# Designing a minibinder against a TatD-like exonuclease from Diadema setosum

An exposed β-strand beside a helix poses a mixed chemical problem. The strand offers backbone hydrogen bonds, the space between the two is lined with leucines and isoleucines, and arginines sit around the rim. A binder has to reconcile all three at this site on the 3'-5' ssDNA/RNA exonuclease TatD-like protein of Diadema setosum.

The target sequence is: MRGRILILHLRGVEDQTGVHVISRRLIQRSCPGDQRIHLHSFSGDSLQVRARTARFPHCYFGVSALVRSLPDPQRTAVREIPLDRLLLEIDAPHLAPHPGMRYNMPCFLGDVGRLVADIRGLPLAWLMAVTTANAQRLYGY

The 63-residue starting binder is: GILTITLEYDKERREFRVPVEYVSEKGVLEATKIVLEKDIEGYFARVMRAFDNGELTQETISN

The binder's first strand pairs with the target backbone from Ile5 to Val13, while its first helix lies against the target helix carrying Ile22, Leu26 and Ser30. All structures and binding effects here come from computer prediction, not from experiments. Replacements are always in the binder, and each candidate is built on and compared with the best design so far.

## 1. L3F and F44P

L3F with F44P is predicted to weaken binding sharply. In the starting design, Leu3 rests on target Leu6, and Phe44 covers target Leu26, Ile27 and Ser30. The candidate has no reliable placement. Proline probably disrupts the binder's helix, though the bulkier Phe3 may contribute.

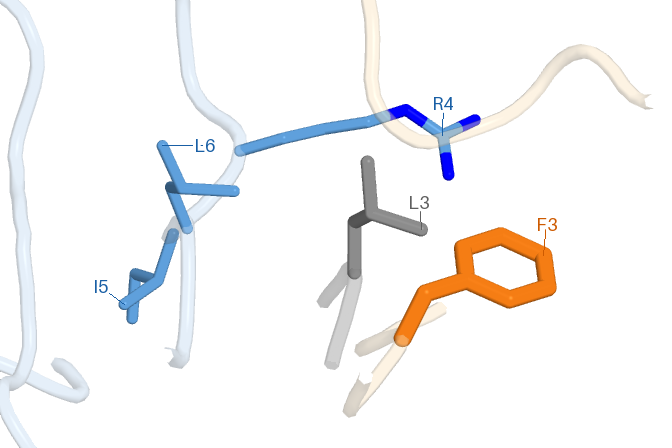
L3F near target Arg4, Ile5 and Leu6, with the old side chain gray, the new one orange and target residues blue. These views use one predicted model apiece and draw its polar contacts as dashes; the text goes by what most predictions agree on, which may be fewer bonds.

## 2. Y9H and E37L

Combining Y9H and E37L is predicted to weaken binding greatly. Tyr9 lies against target Gly18, Val19 and Ile22, and Glu37 also touches that isoleucine. No dependable complex emerges. The smaller, more polar histidine may cover this patch poorly.

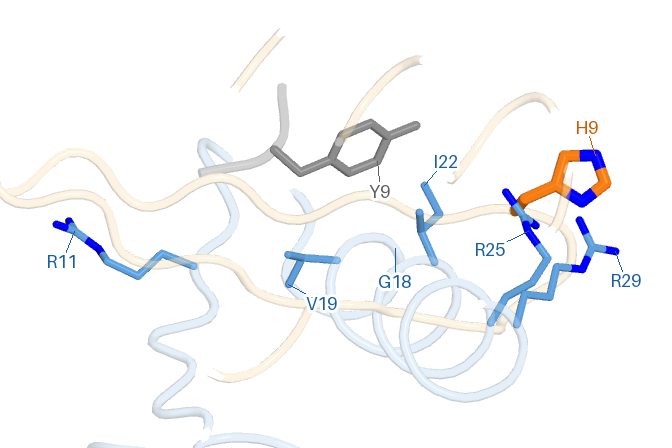
Y9H overlaid on the earlier pose, near target Gly18, Val19 and Ile22.

## 3. I2T and D10E

A large weakening of binding is predicted for I2T with D10E. Ile2 contacts target Ile7 and Tyr139, while Asp10 touches target Val13. Threonine offers less nonpolar surface, a plausible cost, but the binding mode is too uncertain to confirm it.

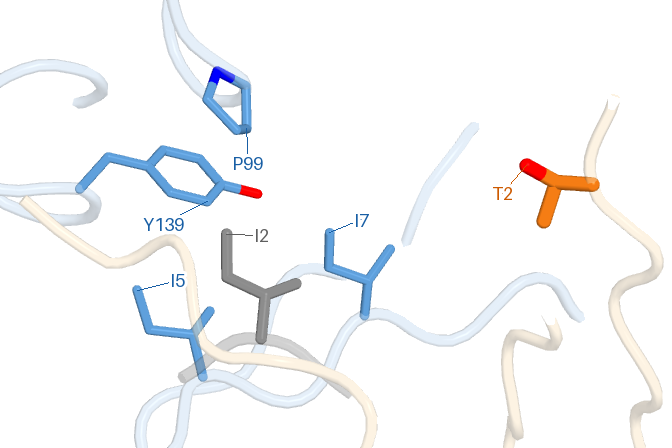
I2T overlaid on the earlier pose, near target Ile7 and Tyr139.

## 4. D10F and R17N

D10F plus R17N is predicted to weaken binding substantially. Asp10 sits against target Val13, which the binder's Arg17 only grazes. The candidate finds no convincing position, and these modest contacts do not explain why.

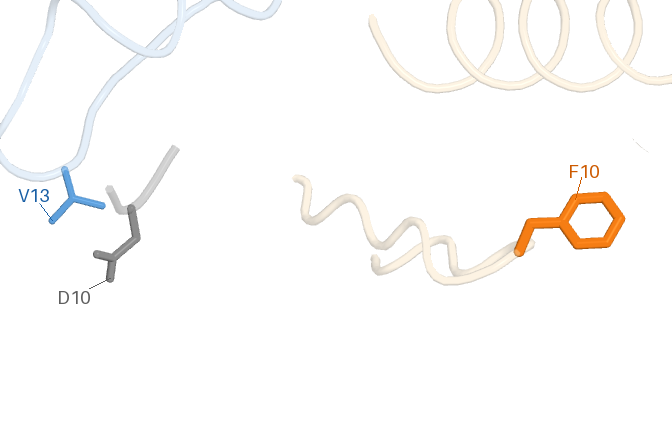
D10F overlaid on the earlier pose, beside target Val13.

## 5. Y9Q and K11R

Y9Q and K11R together are predicted to weaken binding severely, leaving no trustworthy complex. Arginine preserves the charge of Lys11, which touches target Asp15. Glutamine removes the ring that lies on target Val19 and Ile22, making it the likelier cause.

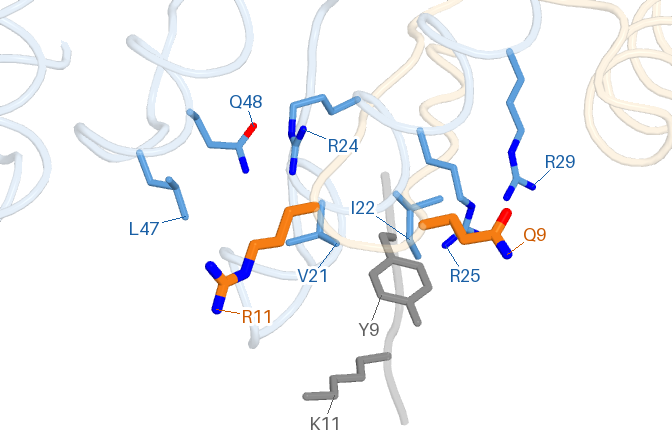
Y9Q and K11R overlaid on the earlier pose, with target Ile22, Arg25 and Arg29.

## 6. F16D and F44D

The pair F16D and F44D is predicted to weaken binding drastically. Phe16 contacts target Ile22, and Phe44 contacts target Leu26, Ile27 and Ser30. No credible placement remains, probably because burying carboxylates against nonpolar side chains strips away their water without compensation.

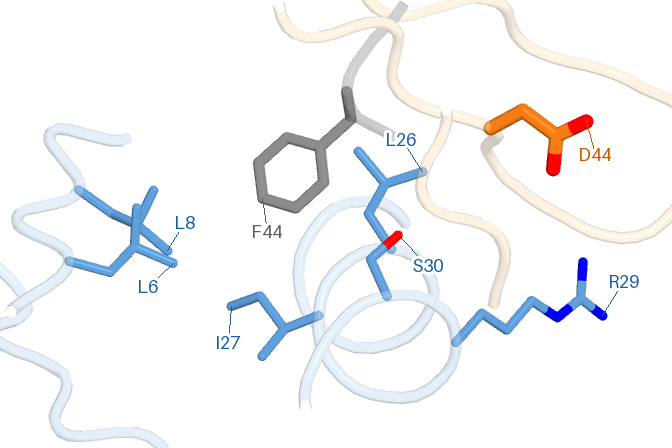
F44D overlaid on the earlier pose, near target Leu26, Ile27 and Ser30.

## 7. T6S and K11P

T6S with K11P is predicted to strengthen binding. Ser6 only brushes target His9, where threonine rested, and Pro11 gives up the lysine's contact with target Asp15. Elsewhere, the binder's Met48 reaches target Cys31. The local contacts do not explain the gain, although proline may stiffen the loop after the binding strand. Both replacements enter the best design so far.

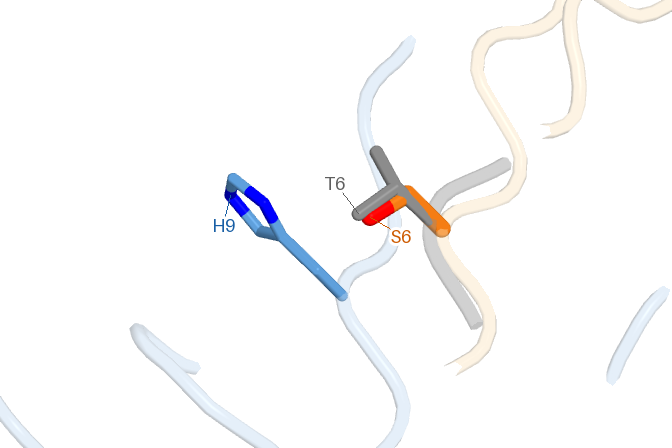
T6S beside target His9.

## 8. M48I and F51M

Binding is predicted to weaken markedly with M48I and F51M. Ile48 keeps the methionine's contacts with target Leu6, Ser30 and Cys31, and Met51 still touches target Arg4, so the partners explain little. Shape may matter: β-branched isoleucine is less adaptable in a helix, and methionine lacks a flat ring to set against arginine.

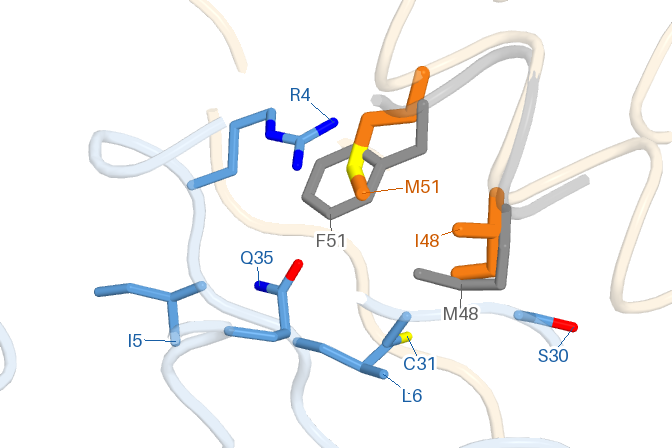
M48I and F51M near target Arg4, Leu6, Ser30 and Cys31.

## 9. L3Y and D10W

L3Y and D10W are predicted to weaken binding by a wide margin. Tyr3 keeps the backbone pairing but contacts target Arg4 instead of Leu6, while Trp10 still touches target Val13. The binder's Met48 loses target Ser30 and Cys31, suggesting that the added bulk disturbs how the helix sits.

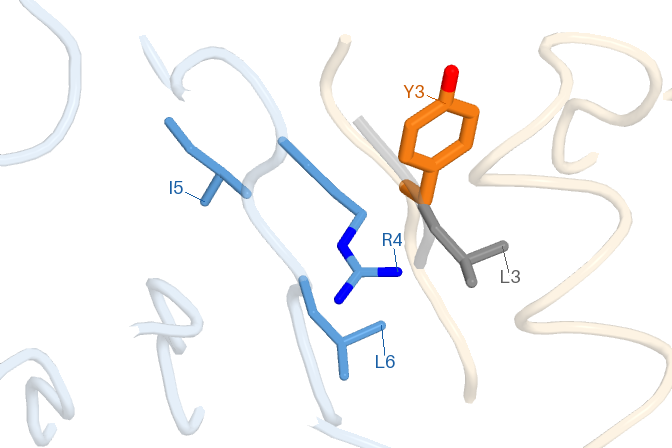
L3Y near target Arg4, Ile5 and Leu6.

## 10. I5T and E41D

With I5T and E41D, binding is predicted to weaken. Thr5 retains its backbone hydrogen bonds but loses the packing on target Leu6. Asp41 keeps the salt bridge to target Arg29 and adds one to Arg25. The extra charge pairing apparently cannot make up for the lost nonpolar contact.

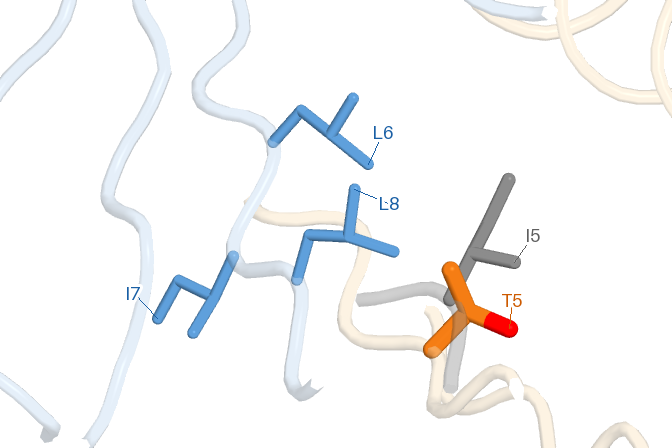
I5T near target Leu6, Ile7 and Leu8.

## 11. F44M and D52S

F44M alongside D52S is predicted to weaken binding. Phe44 in the best design so far packs against target Leu8, Leu26, Ile27 and Ser30, whereas Met44 merely skims the last three. Ser52 trades the salt bridge with target Arg4 for a backbone hydrogen bond. Poorer filling of the hydrophobic patch is a likely cause.

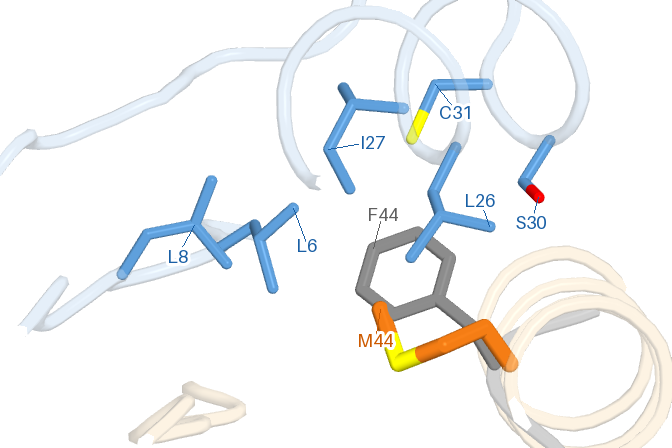
F44M near target Leu8, Leu26, Ile27 and Ser30.

## 12. L3R and Y9K

Introducing L3R and Y9K is predicted to weaken binding greatly. Both keep their backbone pairing, and Arg3 still touches target Leu6, but Lys9 retains only Val19 of the tyrosine's packing partners on the target. Positive charges probably suit these nonpolar spots poorly, especially with target arginines nearby.

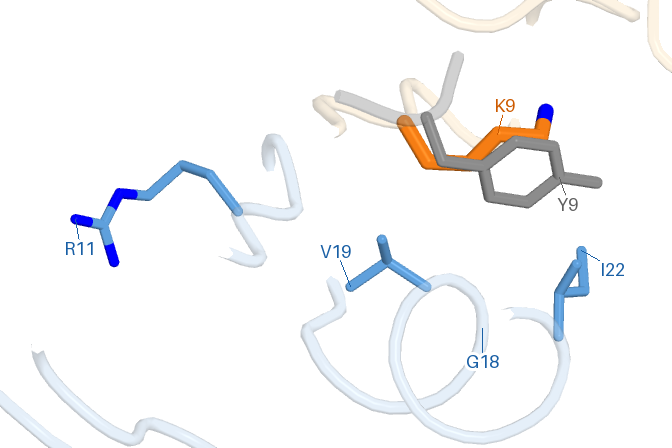
Y9K near target Arg11, Gly18, Val19 and Ile22.

## 13. D10G and E41R

For D10G with E41R, the prediction is a steep weakening of binding. Asp10 touches target Val13 and Glu41 pairs with target Arg29, but the candidate has no reliable binding mode. Arg41 may repel the target's arginines, and glycine may loosen the binder's strand.

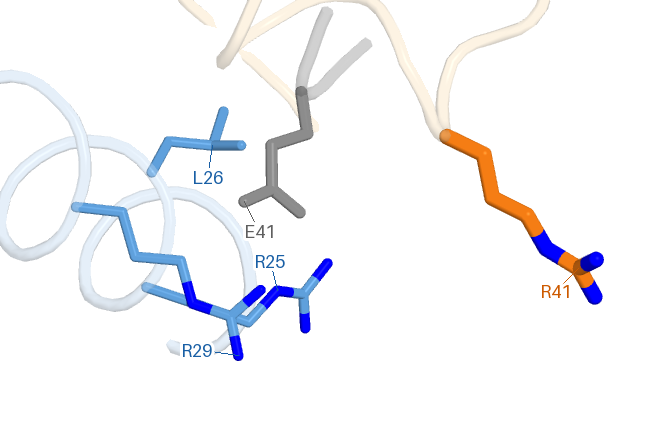
E41R overlaid on the earlier pose, near target Arg25, Leu26 and Arg29.

## 14. D10V and E41Q

D10V and E41Q are predicted to leave binding essentially unchanged, and are not carried forward. Val10 has no steady contact, while the binder's Pro11 picks up target Val13. Gln41 still packs on target Leu26 and Arg29, swapping the salt bridge for a hydrogen bond to target Ser30. That bridge therefore seems dispensable in this combination.

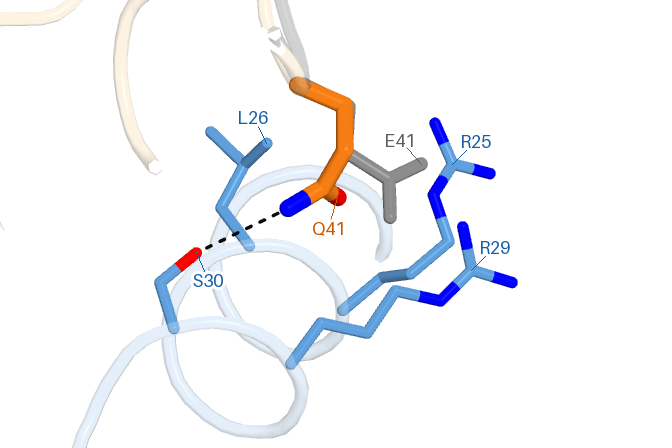
E41Q near target Leu26, Arg29 and Ser30.

## 15. L3Q and M48F

L3Q paired with M48F is predicted to weaken binding heavily. Gln3 still touches target Leu6 and adds a hydrogen bond to target Arg4, while Phe48 extends the methionine's contacts to target Arg4 and Ile27. These additions do not explain the loss. A partly buried amide or a crowded ring could be responsible.

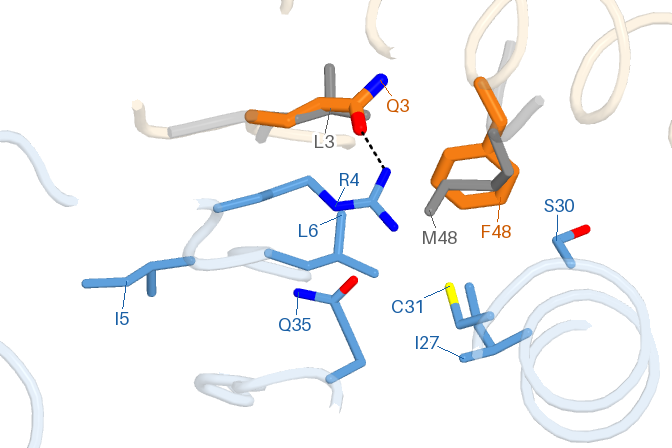
M48F and L3Q near target Arg4, Leu6, Ile27 and Ser30.

## 16. G1M and D52R

Together, G1M and D52R are predicted to strengthen binding. Met1 extends the backbone pairing to target Gly3 and packs on target Arg4. Arg52 gives up the aspartate's salt bridge to that arginine and hydrogen-bonds to the backbone of target Ser30, while the binder's Phe51 gains a backbone hydrogen bond to target Arg4. Either replacement could drive the gain, and both join the best design so far.

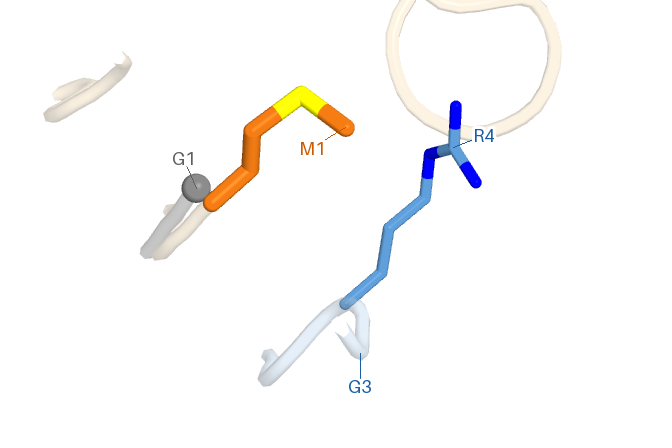
G1M beside target Gly3 and Arg4.

## 17. L3A and E30I

L3A with E30I is predicted to weaken binding considerably. Ala3 keeps the backbone pairing but cannot reach target Leu6, and the binder's Phe44 loses target Leu8. Binder position 30 has no steady target contact before or after, which points toward the missing leucine, though an effect on folding remains possible.

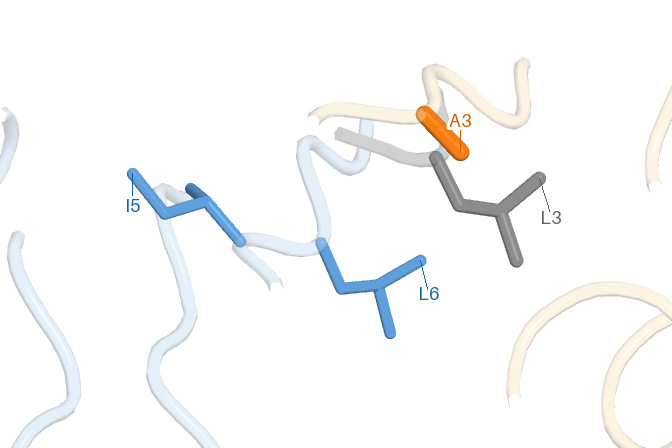
L3A near target Ile5 and Leu6.

## 18. Y9N and R52Q

A major weakening of binding is predicted for Y9N and R52Q. Gln52 preserves the hydrogen bond to target Ser30, but Asn9 loses both the tyrosine's packing and its backbone bonds to target Arg11 and Val13. The binder shifts, and its Ile40 leaves target Leu26. Tyrosine probably helps anchor this end of the strand.

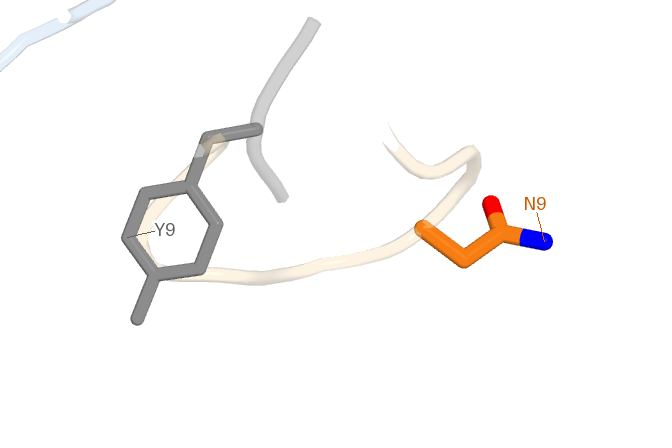
Y9N, with the old binder overlaid on the new pose and no target residue close enough to draw.

## The final design

The best design overall is candidate 16, carrying G1M, T6S, K11P and D52R. Its interface is modelled with confidence, and it is predicted to bind much more strongly than the starting design.

Its sequence is: MILTISLEYDPERREFRVPVEYVSEKGVLEATKIVLEKDIEGYFARVMRAFRNGELTQETISN

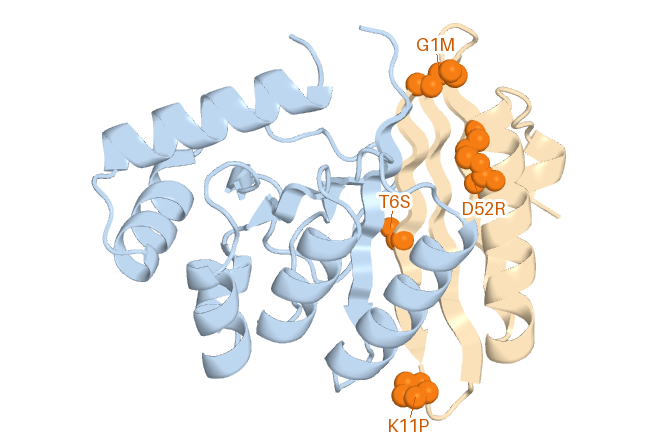
The final complex, with the target pale blue, the binder pale orange and side chains changed from the start as orange spheres.

## What this target wants

Every replacement comes paired with another, so preferences at single positions are inferences. The predictions favor a binder strand that pairs with the target backbone from Gly3 to Val13, backed by well-fitted hydrophobic side chains. On that strand, they favor Leu3 and Ile5 against target Leu6, Ile2 against target Ile7 and Tyr139, and the Tyr9 ring by target Val19 and Ile22.

On the binder's helix, they favor aromatic Phe44 over target Leu8, Leu26 and Ile27, flexible Met48 by target Leu6, and Phe51 against target Arg4. Glutamate or glutamine can serve at binder position 41, facing target Arg29. The binder pairs Ser6 with Pro11 and Met1 with Arg52 are each favored as a unit.

The predictions argue against shrinking, enlarging or charging the hydrophobic anchors, placing proline at binder position 44, or sacrificing nonpolar packing for an extra salt bridge at the rim.